# Antibody variants against a RelE/ParE family toxin

The target is a type II toxin-antitoxin system RelE/ParE family toxin from Adlercreutzia.

Target sequence (residues cited without a prefix): MKYTLEFYETETGSCPVADFLISLPAKARRKATTYFEVLEEGGPNLREPYTKHLRDGLYELRCQCGQDTMRFIFFYFENRIIAATNGFREKTRKTPARELRLADERRKDYVRRYSNEA

Starting antibody Fv (heavy chain H: and light chain L:, each numbered sequentially): VH: QVQLQQSGPRLVRPSQTLSLTCAISGDSVSNSKAAWSWIRQSPSRGLEWLGRTYLRSRWSNDYAVSVKSRITVNPDTSRNQFTLQLNSVTPEDTALYYCARSPAKQIFNYPEFDYWGQGTLVTVSS VL: QSALTQPASVSGSPGQSITISCTGTSSDDPYMNFVSWYQQHPDKAPKVLLYEATERPSGVSSRFSGSKSGNTASLTISGLQAEDQADYHCSSFASHKIVVFGGGTKLTVL

In silico complex, binder last:
Amino acid sequence: MKYTLEFYETETGSCPVADFLISLPAKARRKATTYFEVLEEGGPNLREPYTKHLRDGLYELRCQCGQDTMRFIFFYFENRIIAATNGFREKTRKTPARELRLADERRKDYVRRYSNEA
Amino acid sequence: QVQLQQSGPRLVRPSQTLSLTCAISGDSVSNSKAAWSWIRQSPSRGLEWLGRTYLRSRWSNDYAVSVKSRITVNPDTSRNQFTLQLNSVTPEDTALYYCARSPAKQIFNYPEFDYWGQGTLVTVSS
Amino acid sequence: QSALTQPASVSGSPGQSITISCTGTSSDDPYMNFVSWYQQHPDKAPKVLLYEATERPSGVSSRFSGSKSGNTASLTISGLQAEDQADYHCSSFASHKIVVFGGGTKLTVL
Repeated sequence: MKYTLEFYETETGSCPVADFLISLPAKARRKATTYFEVLEEGGPNLREPYTKHLRDGLYELRCQCGQDTMRFIFFYFENRIIAATNGFREKTRKTPARELRLADERRKDYVRRYSNEA
Repeated sequence: QVQLQQSGPRLVRPSQTLSLTCAISGDSVSNSKAAWSWIRQSPSRGLEWLGRTYLRSRWSNDYAVSVKSRITVNPDTSRNQFTLQLNSVTPEDTALYYCARSPAKQIFNYPEFDYWGQGTLVTVSS
Repeated sequence: QSALTQPASVSGSPGQSITISCTGTSSDDPYMNFVSWYQQHPDKAPKVLLYEATERPSGVSSRFSGSKSGNTASLTISGLQAEDQADYHCSSFASHKIVVFGGGTKLTVL
């Protein structure tokens, strides 16, 4: 089954992942975009080193471009959607607790609003 | 060589719908690496991007806030073209209308318009 | 209403260099990395000169160059020629889904 990639948007239309990507140097943004294409094509079959399971159905897409270490938290929804919630720089292996908390909050908001828009 | 050929009426009465067509050769309206826009130009406002259509996993549209309530941009894959409909026009909608192609990456539709139609001057007048 | 500000006109003499600015609304505006520039002669459609602030498409003269600093993108035309007399426009994101153009700049070659 083919997955569709989506970026989480707030109720007012802000898009944290898009804002992060736009803030990157062109080379880093291009590489991150390529990694998202690979994720969309591979879906749940994509494994280390591209993705890592974090907890409770949250996953991390890991992308390095030179000295830029970029990470994106995402989740699978209804076996057909890949929803990316956060993008950030992090050189250590550990995902910051703040980013995990934000991803949880954004996933809850996404799911709530998705059912209202159906 | 990509070419965009416009057609449509040049005079529209106030309150009616402005409709224009852009025929594509040398590319496909279904090309997932492109997006298809309408842009207009007037002396008072210069160039004004109105909206676009593009195909990802499904067809999508983005519209400028100023016209969002009145605009529709639709693909026609069987004729390899896309259309503009702008409802409830006023004389302020008098402008030279262009269709244009932009490159689209998987995530972003870039604000770069590499191919343009010839332009259609539409006058909104009674 | 445009979120990109251009001077209404600029002028220069043949052989000189001139610069046209395109200024966004915020001092830390990453959208300015996505500015495109267009040349438009009378009664013709715009033609792209530059994209992503500094990149030049194949076939565009190296006399056209671009730069970006802070919230301002600049188009520089070196070795000004009579045929450079035209309107010049910039475009960029207003948001990740919305495109905006500057107001346009009329270049007069003296």

Every structure and binding outcome here comes from computation, and none has been measured.

## Step 1: H:Q106D/L:P30E

Problem: H:Gln106 in CDR-H3 touches target Glu37 and hydrogen-bonds to Glu40, while L:Pro30 in CDR-L1 rests on Ile22. What happens when both become acidic?

Solution: Predicted binding is about unchanged, so the starting design remains the parent. H:Asp106 meets Arg29 and hydrogen-bonds to Thr33, which H:Ile107 releases. L:Glu30 only grazes Ile22 and Ser23. Gains and losses may cancel.

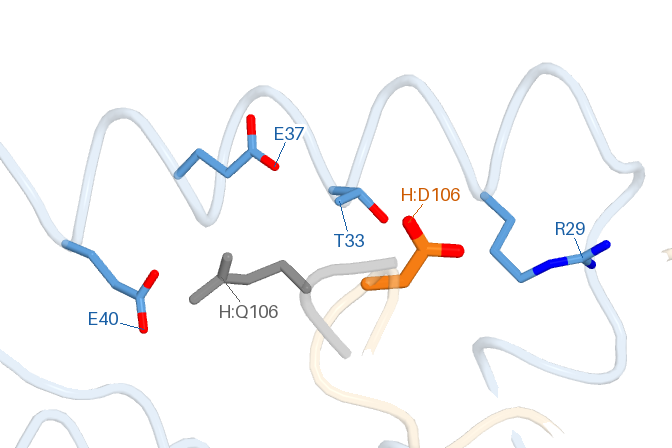
H:Q106D, with the old side chain gray, the new one orange, and target Arg29, Thr33, Glu37 and Glu40 blue. The close-ups each come from a single predicted structure, whose polar contacts are dashed; a bond that most other predictions lack is treated as absent in the text.

## Step 2: H:Q106R/L:F34N

Problem: H:Gln106 contacts Glu37 and Glu40, and L:Phe34 in CDR-L1 lies against Ile22 and Arg29. How do arginine and asparagine compare?

Solution: The variant ranks worse than the parent. H:Arg106 forms a salt bridge with Glu40 and L:Asn34 hydrogen-bonds to Arg29, but these perhaps cannot repay the lost aromatic packing.

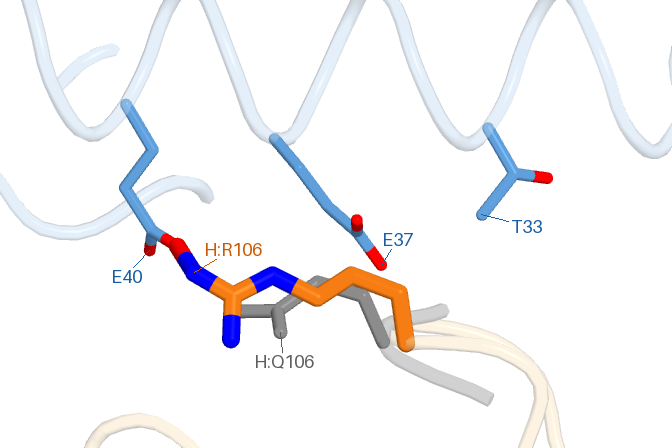
H:Q106R beside target Thr33, Glu37 and Glu40.

## Step 3: H:I107F/L:P30Y

Problem: H:Ile107 in CDR-H3 sits among Phe7, Leu21, Thr33 and Phe36, and L:Pro30 touches Ile22. What do aromatic rings do here?

Solution: The pair is expected to enhance affinity, and this variant becomes the parent. H:Phe107 trades Leu21 for Leu5 and Glu37, while L:Tyr30 covers Ser23 as well as Ile22. Larger side chains plausibly fill the interface better, though neither mutation is tested alone.

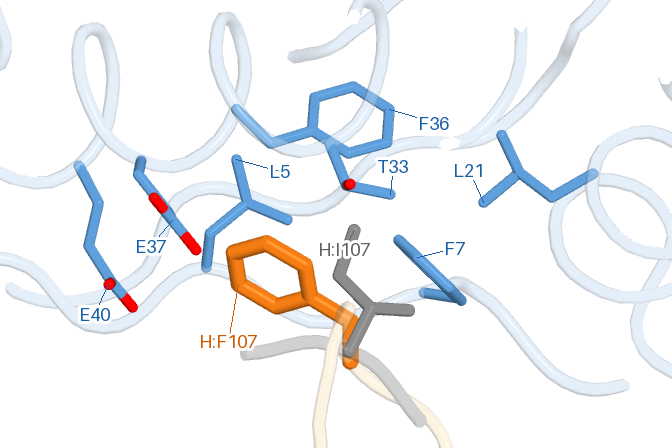
H:I107F among target Leu5, Phe7, Leu21, Thr33, Phe36 and Glu37.

## Step 4: H:S57M/L:F93I

Problem: H:Ser57 in CDR-H2 touches Thr4 and hydrogen-bonds to Glu6, while L:Phe93 in CDR-L3 skims Ile22. How does the design respond to methionine and isoleucine?

Solution: It scores below the parent. H:Met57 lies against Thr4, Glu6 and Ile81, and L:Ile93 against Ile22. Despite new polar contacts elsewhere, H:Gln106 leaves Thr33 and H:Phe107 leaves Glu37. The contacts do not clearly explain the decline.

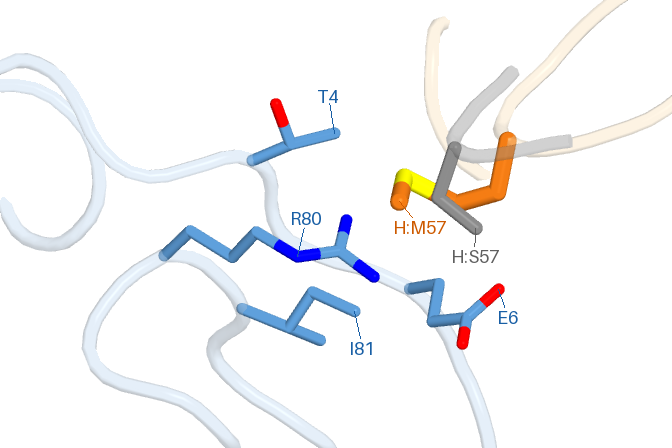
H:S57M with target Thr4, Glu6, Arg80 and Ile81.

## Step 5: H:S57V/H:Q106D/L:F93L

Problem: In the parent, H:Ser57 contacts Thr4 and Glu6, H:Gln106 rests on Thr33, and L:Phe93 brushes Ile22. What follows from valine, aspartate and leucine?

Solution: Predicted binding is stronger, and all three mutations carry forward. H:Val57 meets Thr4, Glu6 and Ile81, and L:Leu93 settles against Ile22. H:Asp106 makes a salt bridge with Arg29 and a hydrogen bond to Thr33. That charge pairing may help, but the aspartate also appears in the neutral step 1, so credit belongs to the combination.

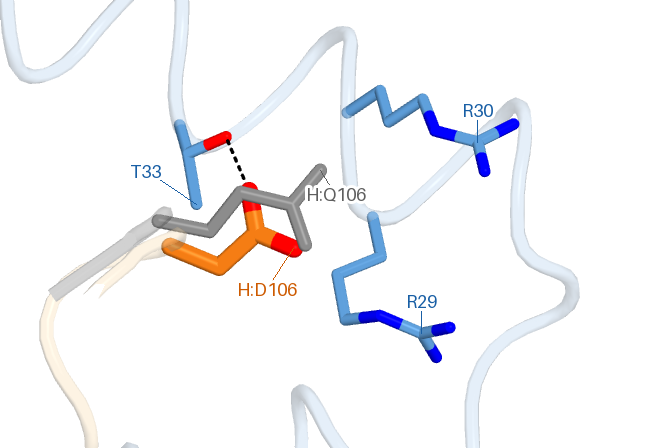
H:Q106D near target Arg29, Arg30 and Thr33.

## Step 6: H:F107N/L:Y30F

Problem: H:Phe107 now contacts Leu5, Phe7, Thr33, Phe36, Glu37 and Glu40, while L:Tyr30 covers Ile22 and Ser23. What if the former becomes an amide and the latter drops its hydroxyl?

Solution: The variant ranks far worse than the parent. The antibody shifts, H:Asn107 hydrogen-bonds to Glu9 and the Phe7 backbone, and H:Asp106 loses its salt bridge. L:Phe30 keeps only Ile22. A small polar residue probably cannot fill the hydrophobic site around Phe7 and Phe36.

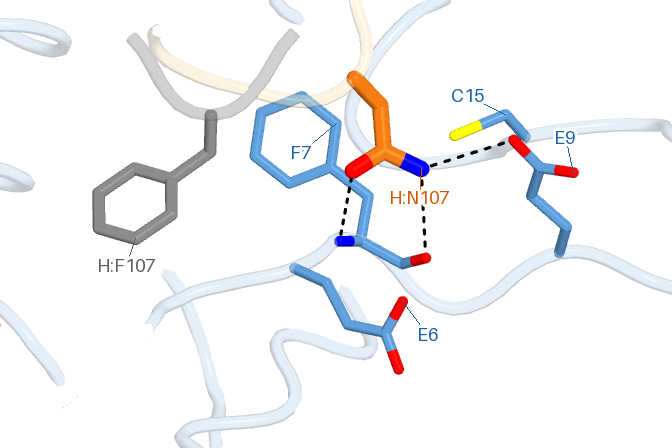
H:F107N near target Glu6, Phe7, Glu9 and Cys15, with the parent overlaid on the new pose.

## Step 7: H:R58W/H:F107Y

Problem: H:Arg58 in CDR-H2 forms a salt bridge with Glu6 and touches Tyr114. H:Phe107 lies between the Phe7 strand and the Phe36 helix. How do tryptophan and tyrosine fare?

Solution: They are expected to reduce affinity sharply, so the parent stays. H:Trp58 touches Glu6 without pairing its charge. H:Tyr107 keeps the ring's contacts and adds hydrogen bonds to Glu40 and the Glu37 backbone, but H:Asp106 parts from Arg29. Lost salt bridges, and possibly the cost of burying a hydroxyl, may be responsible.

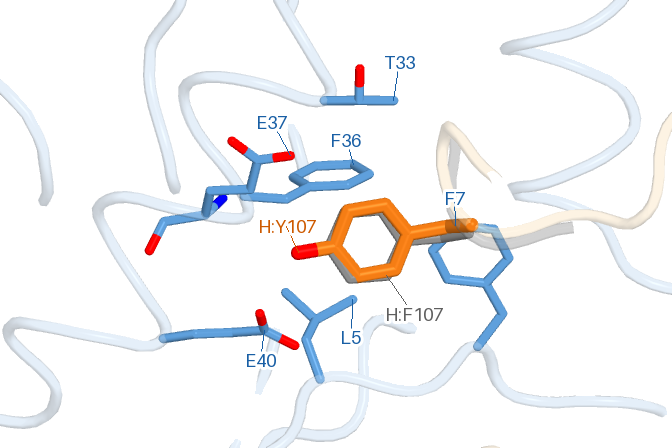
H:F107Y among target Leu5, Phe7, Thr33, Phe36, Glu37 and Glu40.

## Step 8: L:Y30K/L:H96Y

Problem: L:Tyr30 covers Ile22 and Ser23. L:His96 in CDR-L3 hydrogen-bonds to the Gly13 backbone and touches Ser14, Cys15 and Ala18. Where do lysine and tyrosine leave the design?

Solution: It ranks about level with the parent, which is retained. L:Lys30 keeps the same partners, while L:Tyr96 hydrogen-bonds to Glu9 and still reaches Cys15 and Ala18. Both positions appear to tolerate alternatives offering similar contact.

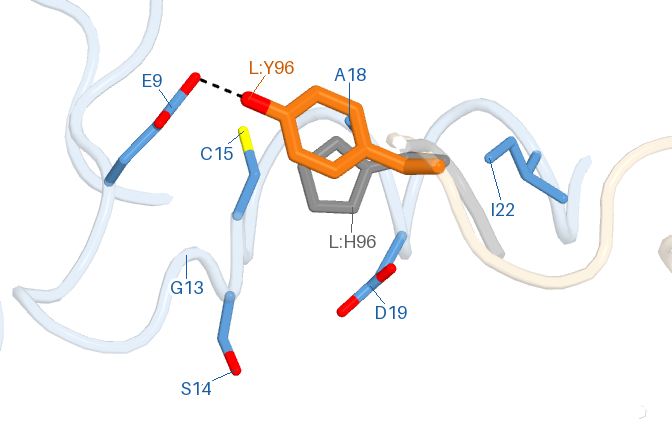
L:H96Y beside target Glu9, Gly13, Ser14, Cys15 and Ala18.

## Step 9: H:R58D/H:Y110G

Problem: H:Arg58 engages Glu6 and Tyr114, and H:Tyr110 in CDR-H3 hydrogen-bonds to Arg29. What comes of reversing the charge and removing the ring?

Solution: Predicted binding is much weaker than the parent's. Neither new residue holds a steady target contact, and CDR-L3 loses contacts with Gly13 and Ile22. Glu6 likely repels the aspartate, and glycine may loosen CDR-H3.

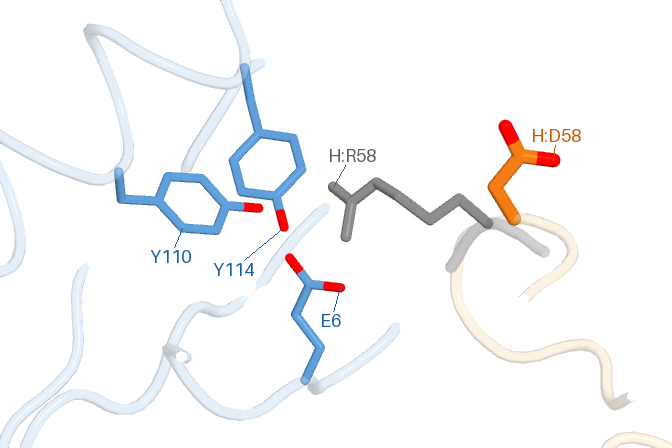
H:R58D with target Glu6, Tyr110 and Tyr114.

## Step 10: H:R56F/H:F107R/H:Y110H

Problem: H:Arg56 in CDR-H2 grazes Thr4 and Leu5, H:Phe107 fills the site around Phe7 and Phe36, and H:Tyr110 hydrogen-bonds to Arg29. How does this triple mutation rank?

Solution: It scores far below the parent. H:Arg107 pairs with Glu40 but otherwise keeps only Phe7. H:Phe56 hardly reaches Thr4, and H:His110 has no stable target partner. A salt bridge seems a poor substitute for the ring's broad packing.

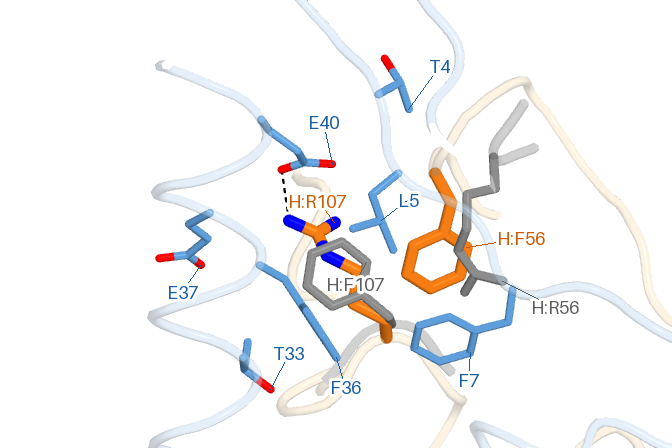
H:F107R and H:R56F near target Thr4, Leu5, Phe7, Phe36 and Glu40.

## Step 11: H:F108L/H:Y110M

Problem: In CDR-H3, H:Phe108 leans on Ile22 and Arg29, and H:Tyr110 hydrogen-bonds to Arg29. What is the effect of two aliphatic replacements?

Solution: The pair is predicted to improve binding and joins the parent. H:Leu108 nestles against Ala18 and Ile22, while H:Met110 makes no lasting target contact. Leucine may fit this helix face better, although the mutations are not separated. The tyrosine's hydrogen bond looks dispensable.

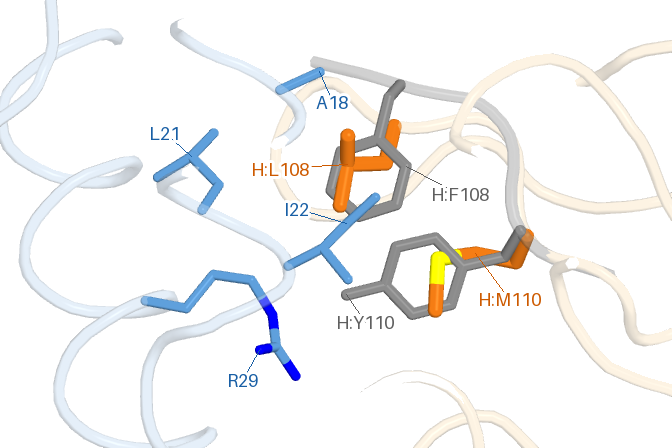
H:F108L/H:Y110M with target Ala18, Leu21, Ile22 and Arg29.

## Step 12: L:F34V/L:E52D

Problem: L:Phe34 spans Ile22 and Arg29, and L:Glu52 in CDR-L2 forms a salt bridge with Arg30. What does shortening both do?

Solution: Predicted binding is weaker, and the parent stands. L:Asp52 pairs with both Arg29 and Arg30, but L:Val34 reaches only Ile22, from which H:Leu108 and L:Leu93 withdraw. The thinner packing probably outweighs the added charge pairing.

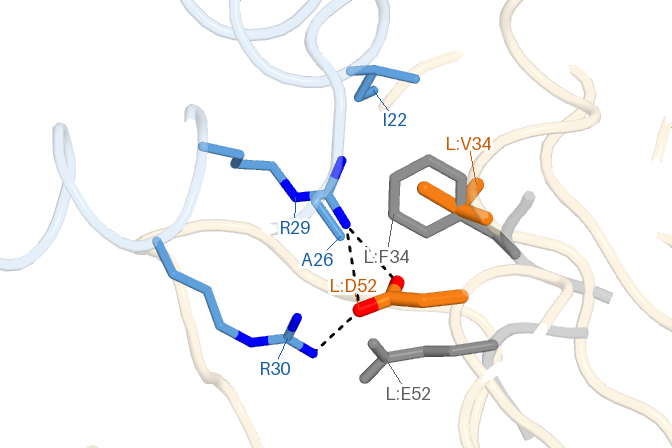
L:F34V/L:E52D beside target Ile22, Ala26, Arg29 and Arg30.

## Step 13: H:L108D/L:E52Y

Problem: H:Leu108 touches Ala18 and Ile22, while L:Glu52 pairs with Arg30. What if the first becomes acidic and the second aromatic?

Solution: The mutations are predicted to impair binding severely and are not kept. Neither new residue contacts the target consistently, the antibody shifts, and H:Asp106 loses its bonds to Arg29 and Thr33. Placing charge on a nonpolar patch and removing a salt bridge could both contribute.

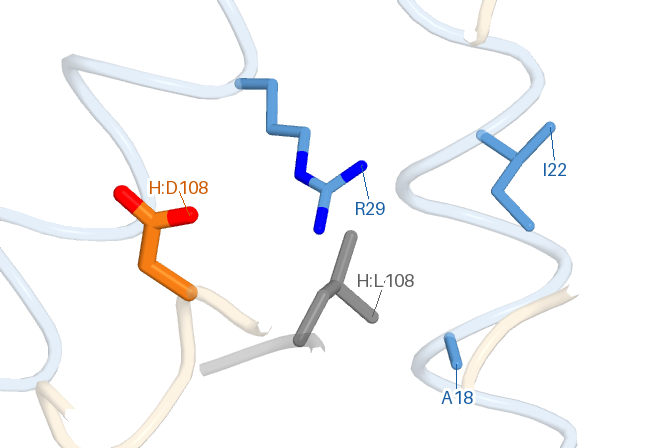
H:L108D near target Ala18, Ile22 and Arg29.

## Step 14: H:R58Y/L:F34L

Problem: H:Arg58 engages Glu6 and Tyr114, and L:Phe34 lies across Ile22 and Arg29. How do tyrosine and leucine compare?

Solution: This variant ranks worse than the parent. H:Tyr58 merely brushes Arg80, neighboring H:Val57 loses Glu6 and Ile81, and L:Leu34 retains only Ile22. The missing Glu6 salt bridge and reduced packing on Arg29 are plausible causes.

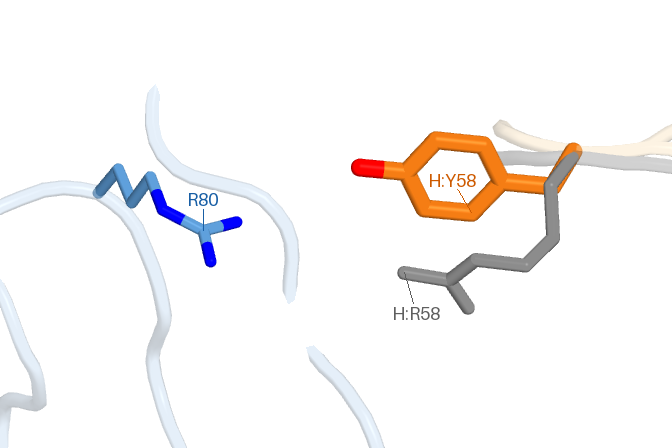
H:R58Y near target Arg80, with the parent overlaid on the new pose.

## The resulting design

The best design comes from step 11 and carries H:S57V/H:Q106D/H:I107F/H:F108L/H:Y110M/L:P30Y/L:F93L. It ranks far better than the start, and its interface is predicted with confidence.

Final sequence: VH: QVQLQQSGPRLVRPSQTLSLTCAISGDSVSNSKAAWSWIRQSPSRGLEWLGRTYLRVRWSNDYAVSVKSRITVNPDTSRNQFTLQLNSVTPEDTALYYCARSPAKDFLNMPEFDYWGQGTLVTVSS VL: QSALTQPASVSGSPGQSITISCTGTSSDDYYMNFVSWYQQHPDKAPKVLLYEATERPSGVSSRFSGSKSGNTASLTISGLQAEDQADYHCSSLASHKIVVFGGGTKLTVL

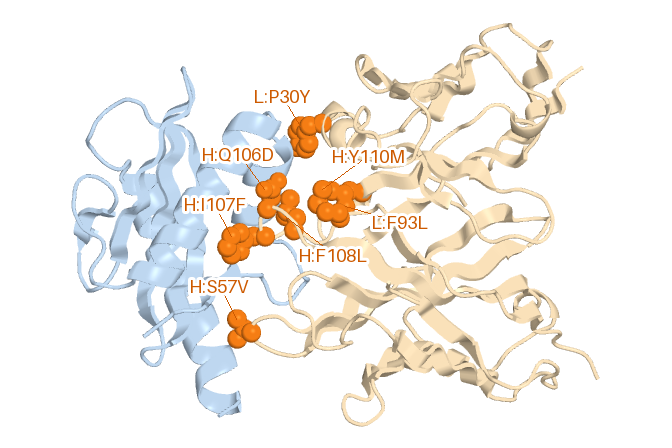
The final complex, with the target pale blue, the antibody pale orange, and side chains that differ from the start as orange spheres.

## What this target wants from a binder

The predictions favor a hydrophobic center: H:Phe107 between the target's Phe7 strand and Phe36 helix, and H:Leu108, L:Tyr30, L:Tyr31, L:Phe34 and L:Leu93 around Ile22. Compact H:Val57 suits the strand surface at Thr4 and Ile81.

Around that center, they favor complementary charges: H:Arg58 with Glu6, H:Asp106 with Arg29 and L:Glu52 with Arg30. L:Lys97 also pairs with Glu9, though it is never varied. L:30 and L:96 appear more permissive, and H:110 need not touch the target.

Because the mutations come in groups, individual effects remain inferences. Still, the predictions argue against polar or charged residues at H:107, an acid at H:108, smaller side chains at L:34, and losing the positive charge at H:58. Added hydrogen bonds or salt bridges do not rescue predicted binding in variants that give up the central packing.